The site on this HEAT repeat domain-containing protein from Streptosporangiaceae posed a mixed chemical problem. Aromatic and aliphatic side chains lay among glycines and many acidic groups, so a binder had to cover nonpolar surface without stranding charges away from water.

Target sequence: MVSRLVEAELSRYDWAQLYTCGGTAEQVPAAVRGMLESVSGDEVDRYYWRLENRVVVQQALYSSAPAVIGALLAGLADDIAFPARVGALELLYQIASGESGPEAVVEGKPNLGHECRTLVRKGLWIIYRQLFIGPGDAASDLLEVIETDVDRLEKMREIAKFKKR

Starting 70-residue minibinder: PEFDYKDIFKNRESFDKSFQEFFDEFEEELERLQDEAESPEEFLEDLDEDPNYQKFQKKVFDERLERAEQ

In silico complex, binder last:
Amino acid sequence: MVSRLVEAELSRYDWAQLYTCGGTAEQVPAAVRGMLESVSGDEVDRYYWRLENRVVVQQALYSSAPAVIGALLAGLADDIAFPARVGALELLYQIASGESGPEAVVEGKPNLGHECRTLVRKGLWIIYRQLFIGPGDAASDLLEVIETDVDRLEKMREIAKFKKR
Amino acid sequence: PEFDYKDIFKNRESFDKSFQEFFDEFEEELERLQDEAESPEEFLEDLDEDPNYQKFQKKVFDERLERAEQ
Repeated sequence: MVSRLVEAELSRYDWAQLYTCGGTAEQVPAAVRGMLESVSGDEVDRYYWRLENRVVVQQALYSSAPAVIGALLAGLADDIAFPARVGALELLYQIASGESGPEAVVEGKPNLGHECRTLVRKGLWIIYRQLFIGPGDAASDLLEVIETDVDRLEKMREIAKFKKR
Repeated sequence: PEFDYKDIFKNRESFDKSFQEFFDEFEEELERLQDEAESPEEFLEDLDEDPNYQKFQKKVFDERLERAEQ
């Protein structure tokens, strides 16, 4: 089961009013829960592709993309399995690297990329923790996209590598 | 067909050559799934169950996981 915080974050949105590639976002919460609850790479893989290629497609963002960010960060703050951490960080990376797709622009949402990066930055320290105890390379890639303090990022990368014997 | 499956994946050429290779190799299968589907949602559901697509997706995610474990 995902944490109460993940559930609380998911509950903040009316998913029927948000869009994915190919439809509304009503199935997105179930995919987020499934991914974060998974303990193996194969299980995570099953749910991951119900999120990538739905909320974000090749850097084109849909209106549901900002809505998954809080739940993904809440999941990373919890004791989830390593493959689930990889899935969450990879999805955040794809979202943070994106910009509004044509469908989002037609909806009047042309600035989803900026919005998503701002939201991901609100979990900066959750992501930095992954540099030390989790999938460090995936965390480092995401930090490259969203961190604005270049000196801090370089110092934290150096420190995280040094713990390695 | 009431939609073009390529419109679902229209930014594919930008970063992931393996997706382009999959679409080129399985174009006939993708067109058949498109013709059989009543909606883009049905197409995506059917594609998610396609063994060749599942194998491809697993390969992509396994590579990401392997990189993360280094």

All structures and changes in binding described here were predicted, not measured. Each variant was made from the best design so far, called the template, and mutations always refer to the binder.

## Variant 1

Arg12→Asp + Lys58→Phe + Val60→Gly replaced residues that met target Gln58, Asp42 and Trp49, respectively. The predicted outcome for binding was a steep decline. The complex could not be modelled reliably; a lost salt bridge or a helix loosened by glycine may have contributed.

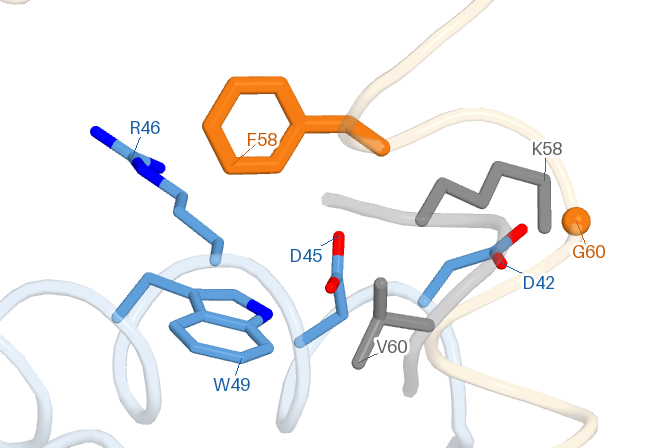
Lys58→Phe and Val60→Gly overlaid on the template pose, with old side chains gray, new ones orange, and target Asp42 and Trp49 blue. These views use one predicted model apiece and draw its polar contacts as dashes; the text goes by what most predictions agree on, which may be fewer bonds.

## Variant 2

Ser14→Leu + Lys58→Asn + Ala68→Leu altered a glancing contact with target Gln58, the salt bridge to target Asp42 and a contact with target Val86. Recognition was predicted to deteriorate sharply. No dependable pose emerged. Both variants so far had removed binder Lys58, but neither isolated it.

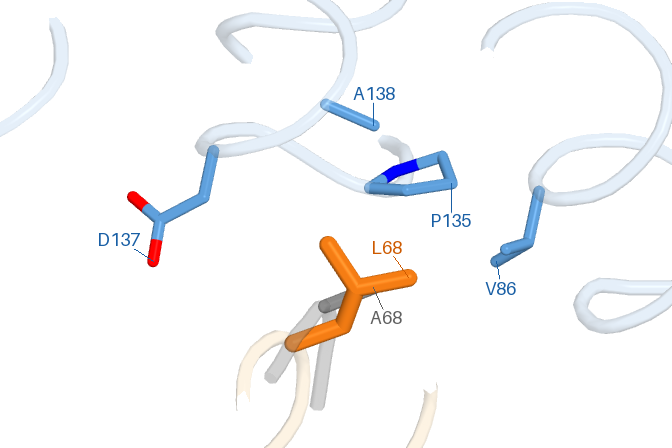
Ala68→Leu overlaid on the template pose near target Val86, Asp137 and Ala138.

## Variant 3

Phe61→Trp enlarged a ring on the third helix that lay against target Val44, Asp45, Tyr48 and Gly87. The mutation strengthened predicted binding and entered the template. The indole hydrogen-bonded to the backbone of target Gly41 and reached target Trp49 and Val86. It probably filled the site better while supplying a donor that phenylalanine lacks.

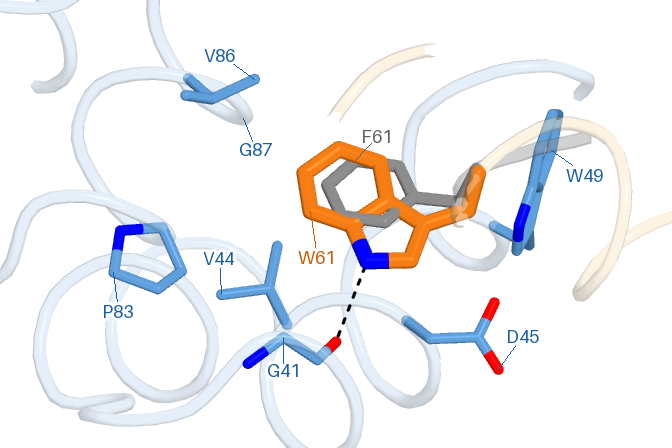
Phe61→Trp among target Gly41, Val44, Asp45, Trp49, Val86 and Gly87.

## Variant 4

Ser14→Gly + Pro40→Val changed a loop residue and one in the second helix, neither in steady contact with the target. The pair appeared to leave predicted affinity higher, and both were kept. Binder Val40 now rested on target Gly22, and binder Phe9 reached target Asn53. Added nonpolar contact or a more flexible loop could have been responsible.

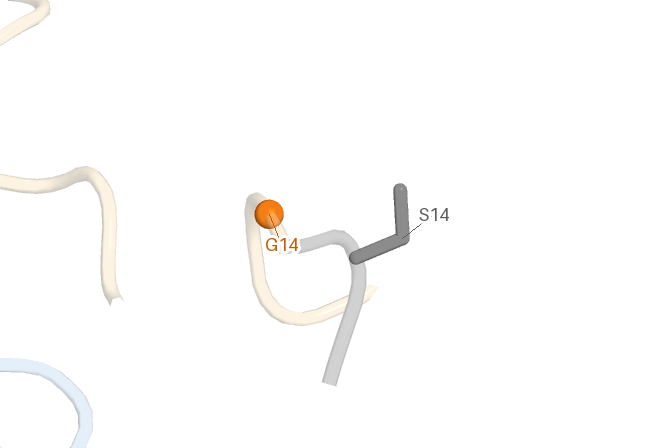
Ser14→Gly, with no target residue close enough to be drawn.

## Variant 5

Leu65→Val + Glu69→Thr changed third-helix residues that covered target Pro83 and Val86, and target Phe82, respectively. Compared with the template, they produced looser predicted binding. Binder Thr69 retained its contact, but Val65 only grazed target Val86. Shorter reach, or the poor helix propensity of two β-branched residues, may explain the result.

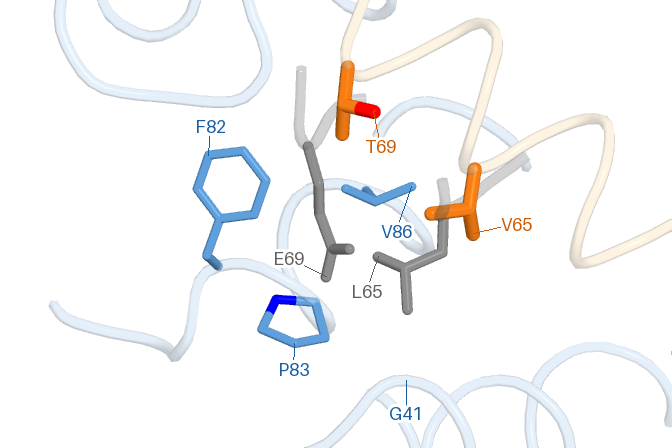
Leu65→Val and Glu69→Thr beside target Phe82, Pro83 and Val86.

## Variant 6

Phe15→Met + Asp48→Glu altered a faint loop contact with target Gln58 and a salt bridge to target Arg54. The predicted outcome for binding was essentially no change, and the template stood. Both interactions survived, consistent with conservative replacements.

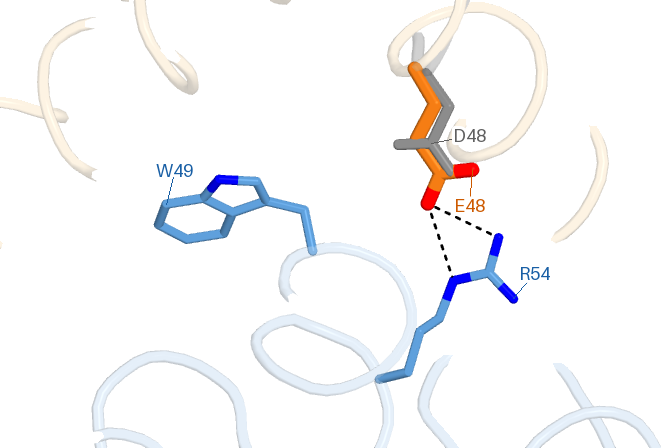
Asp48→Glu near target Trp49 and Arg54.

## Variant 7

Gln57→His + Arg64→Tyr replaced third-helix residues that hydrogen-bonded to target Trp49 and Tyr48, respectively; the arginine also paired with target Glu52. Recognition was expected to deteriorate. Binder His57 hydrogen-bonded to target Asp45 and Trp49, while Tyr64 lay against the target's rings without the arginine's polar bonds. A neutral ring probably suited this acidic patch less well, although the mutations were not separated.

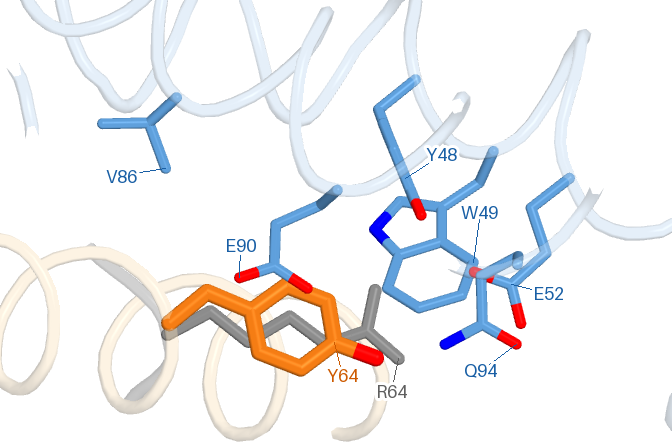
Arg64→Tyr among target Tyr48, Trp49, Glu52 and Glu90.

## Variant 8

Asp62→Asn + Leu65→Arg changed an acid close to target Asp42 and the leucine over target Pro83 and Val86. The pair greatly weakened predicted binding. The like-charge contact disappeared, but binder Arg65 lay against target Gly41 instead of the nonpolar patch. Uncovering that patch plausibly outweighed any relief of repulsion.

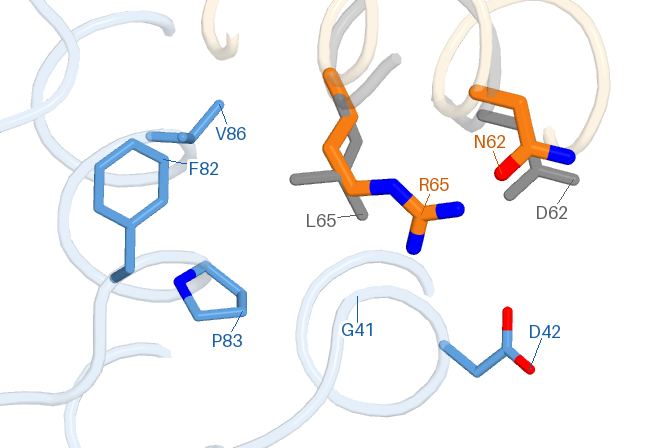
Asp62→Asn and Leu65→Arg near target Gly41, Asp42, Pro83 and Val86.

## Variant 9

Phe9→Ala removed a loop ring that rested on target Asn53 and Val57. It seemed to leave predicted affinity lower. The alanine only brushed target Gln58, and neighbouring loop contacts rearranged, suggesting that the ring had anchored the loop.

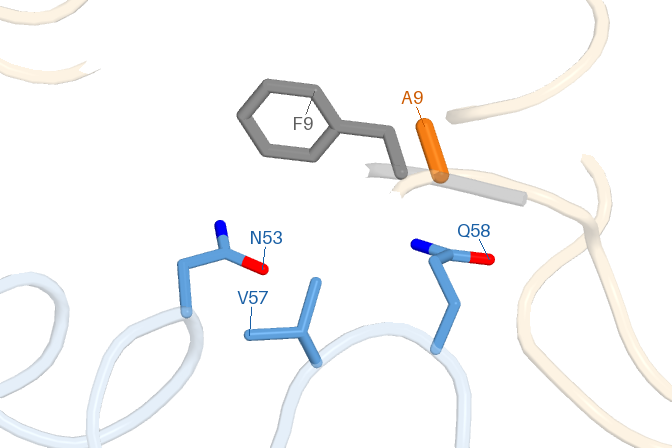
Phe9→Ala beside target Asn53, Val57 and Gln58.

## Variant 10

Phe9→Met + Val40→Ala + Val60→Leu changed the same ring and the valines touching target Gly22 and Trp49. Relative to the template, modelled binding was much looser. Binder Leu60 still met target Trp49, but Met9 and Ala40 made only marginal contact. Poorer packing at both places may have added up.

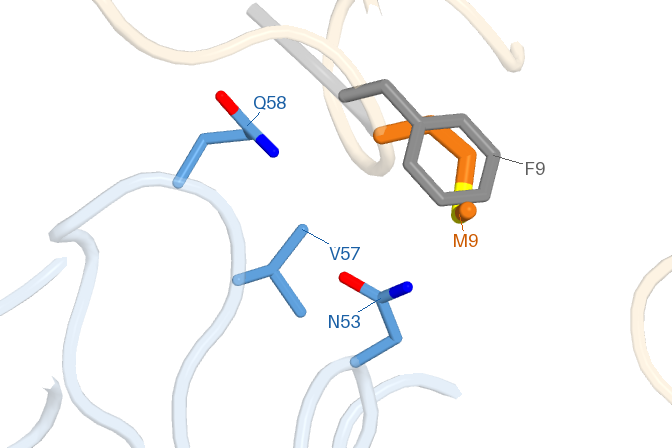
Phe9→Met beside target Asn53, Val57 and Gln58.

## Variant 11

Glu41→Ile + Asp48→Glu changed second-helix acids that skimmed target Gly22 and paired with target Arg54. The computed outcome for binding was a large decline, with no reliable pose. Because binder Glu48 had been tolerated in variant 6, the isoleucine was the likelier cause, though the contacts did not show why.

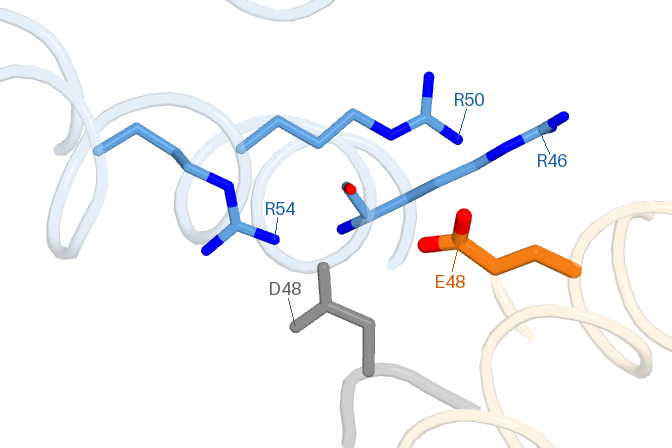
Asp48→Glu overlaid on the template pose near target Arg46, Arg50 and Arg54.

## Variant 12

Tyr53→Phe + Leu65→Val + Glu69→Asp altered a hydrogen bond to target Asn53 and the contacts with target Phe82, Pro83 and Val86. With these mutations, recognition was predicted to worsen. The hydrogen bond went with the hydroxyl, and binder Val65 again scarcely reached target Val86. Either loss could have mattered.

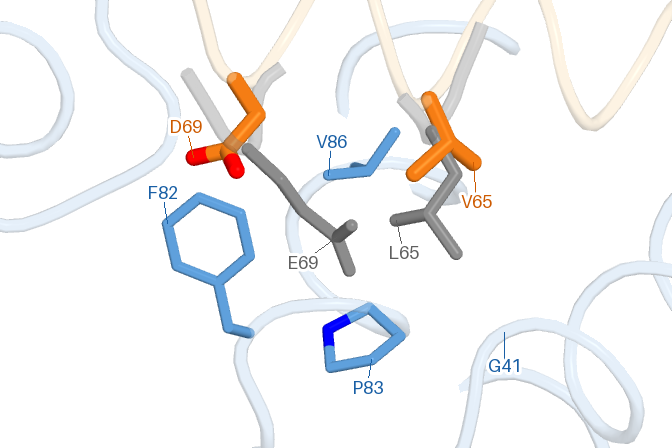
Leu65→Val and Glu69→Asp beside target Phe82, Pro83 and Val86.

## Variant 13

Arg12→Val + Ser39→Asp + Trp61→Phe changed two loop residues without steady contacts and the indole bonded to target Gly41. Together they severely weakened predicted binding, and the binder could not be placed with confidence. Reversing variant 3 probably contributed, but the loop mutations may have done so too.

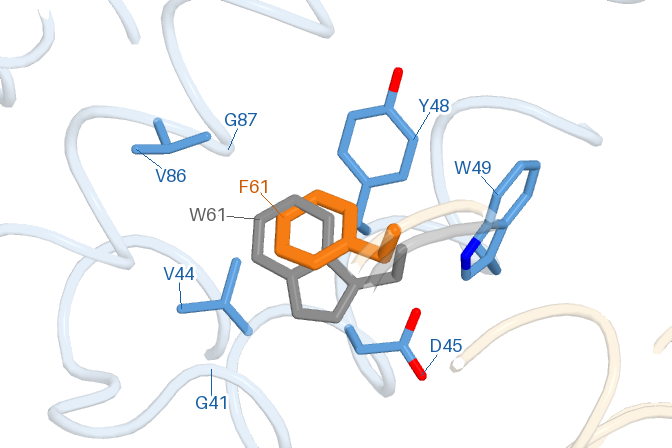
Trp61→Phe among target Gly41, Val44, Tyr48 and Val86.

## Variant 14

Asp48→Leu removed the acid paired with target Arg54. It appeared to leave predicted affinity about where it was, and was not kept. The leucine leaned on target Trp49 and Arg50, while binder Glu45 formed salt bridges to target Arg50 and Arg54, which may have compensated.

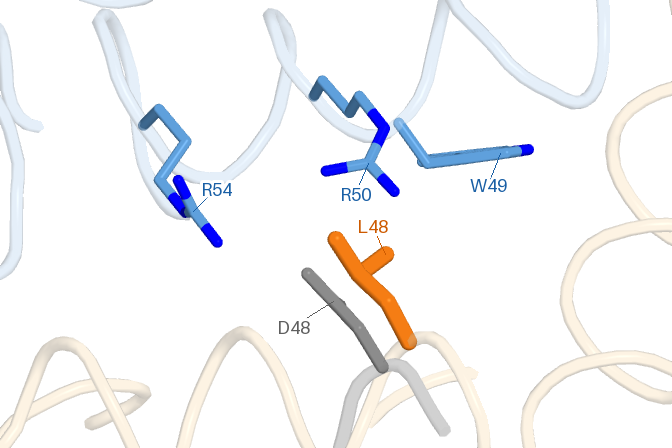
Asp48→Leu near target Trp49, Arg50 and Arg54.

## Variant 15

Phe19→Asp + Leu65→Met replaced a first-helix ring that grazed target Asn53 and Gln58, and the leucine on target Pro83 and Val86. Against the template, predicted binding was looser. Binder Met65 kept those contacts and added target Gly41 and Phe82. Binder Asp19 hydrogen-bonded to target Gln58, but the binder's loop lost contacts there, so the new charge may have disturbed it.

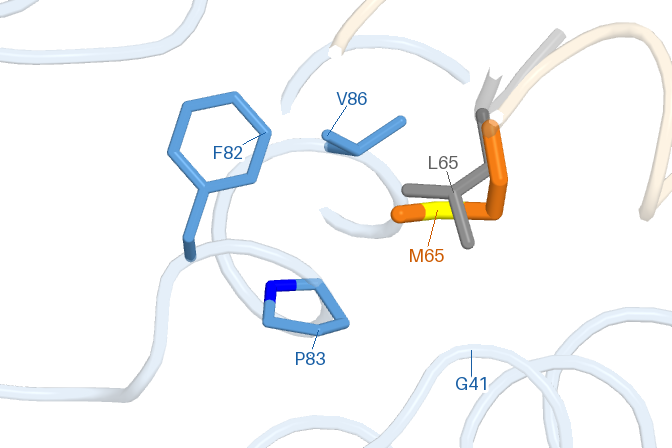
Leu65→Met against target Gly41, Phe82, Pro83 and Val86.

## Variant 16

Leu30→Val + Glu45→Asp shortened a first-helix residue without steady target contact and a second-helix acid that hardly reached target Arg54. The predicted outcome for binding was an improvement, and this became the template. Binder Asp45 formed a salt bridge with target Arg54, and binder Phe19 settled on target Trp49. The shorter acid may have been better placed, although an indirect effect of the valine was not excluded.

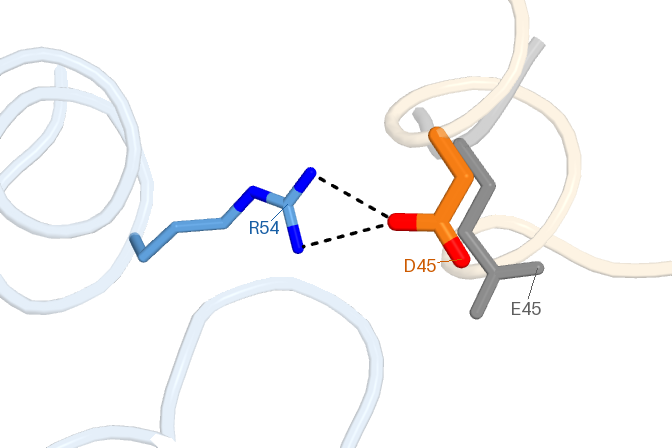
Glu45→Asp beside target Arg54.

## Variant 17

Phe19→Leu + Leu65→Met changed the ring now on target Trp49 and the leucine over target Phe82, Pro83 and Val86. Recognition was predicted to continue largely unaltered, and the template stayed. Binder Leu19 met target Gln58, and Met65 still covered the patch. This suggested that the aspartate had been the liability in variant 15, although the templates differed.

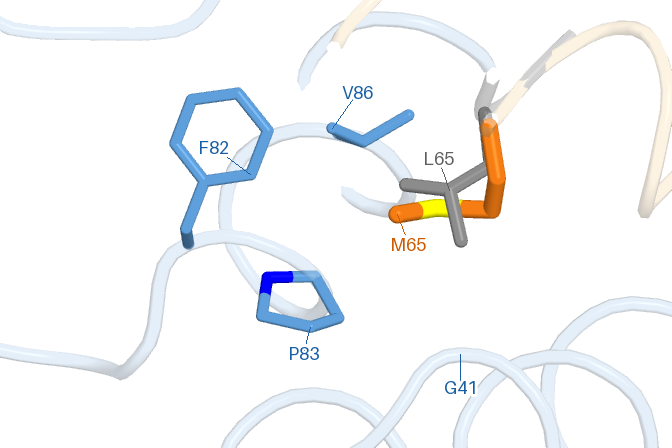
Leu65→Met near target Gly41, Phe82, Pro83 and Val86.

## Variant 18

Phe15→Leu + Phe56→Ala + Glu69→Ala changed a loop ring on target Gln59 and Gln94, a third-helix ring without steady target contact, and the acid on target Phe82. The set strengthened predicted binding and was retained. Binder Leu15 lay against target Gln58, which gained backbone hydrogen bonds with binder Lys10 and Asn11, while binder Ala69 only skimmed target Phe82. A better-seated loop or alanine's preference for helices could have helped.

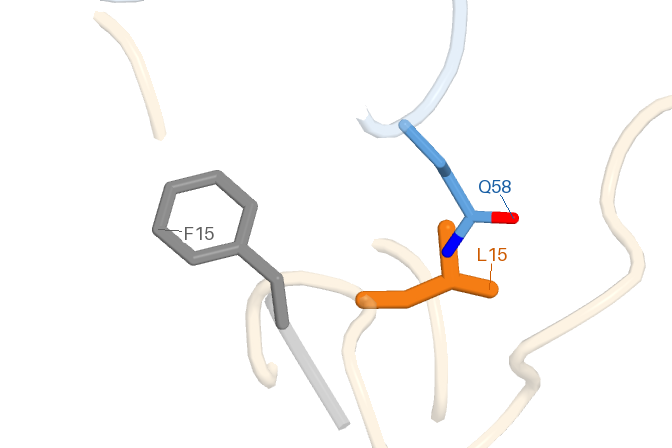
Phe15→Leu beside target Gln58, with the old binder overlaid on the new pose.

## Variant 19

Ala68→Val enlarged a third-helix residue touching target Val86. It seemed to leave computed affinity lower. The valine met target Asp137 and Ala138 instead, and binder Leu65 lost contact with target Pro83, suggesting that the added bulk displaced the helix end.

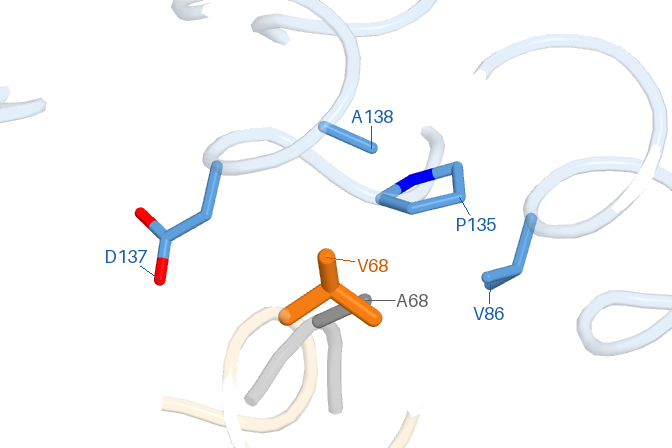
Ala68→Val among target Val86, Pro135, Asp137 and Ala138.

## Final design and target preferences

Variant 18 was the best design, with predicted binding far better than at the start. It carried Ser14→Gly + Phe15→Leu + Leu30→Val + Pro40→Val + Glu45→Asp + Phe56→Ala + Phe61→Trp + Glu69→Ala, and its interface was modelled with confidence.

Final sequence: PEFDYKDIFKNREGLDKSFQEFFDEFEEEVERLQDEAESVEEFLDDLDEDPNYQKAQKKVWDERLERAAQ

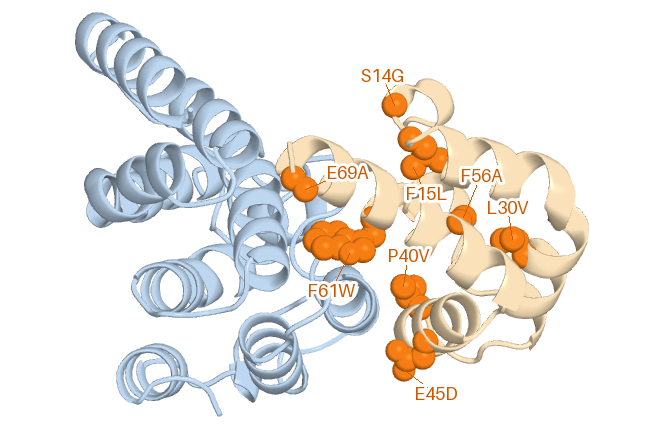
The final complex, with the target pale blue, the binder pale orange and side chains that differ from the start as orange spheres.

The predictions favored an interface centred on the binder's third helix. Tryptophan at position 61, the only gain traced to a single mutation, combined broad packing with a hydrogen bond to target Gly41. Leucine or methionine at 65 and a small alanine at 68 suited the nonpolar patch around target Val86, while binder Gln57 and Val60 covered target Trp49. Binder Lys58, Arg64 and Arg67 supplied positive charge for target Asp42, Glu52, Glu90 and Asp141.

Elsewhere, the models favored a ring at binder position 9 against target Asn53 and Val57, a loop able to hydrogen-bond with target Gln58, valine at 40 against target Gly22, and an acid within reach of target Arg54, though binder position 48 tolerated leucine. They disfavored trimming binder Phe9 to alanine or enlarging Ala68 to valine. On the weaker evidence of combined mutations, they also disfavored valine or arginine at 65, aspartate at 19, isoleucine at 41, and removal of binder Lys58 or Arg64.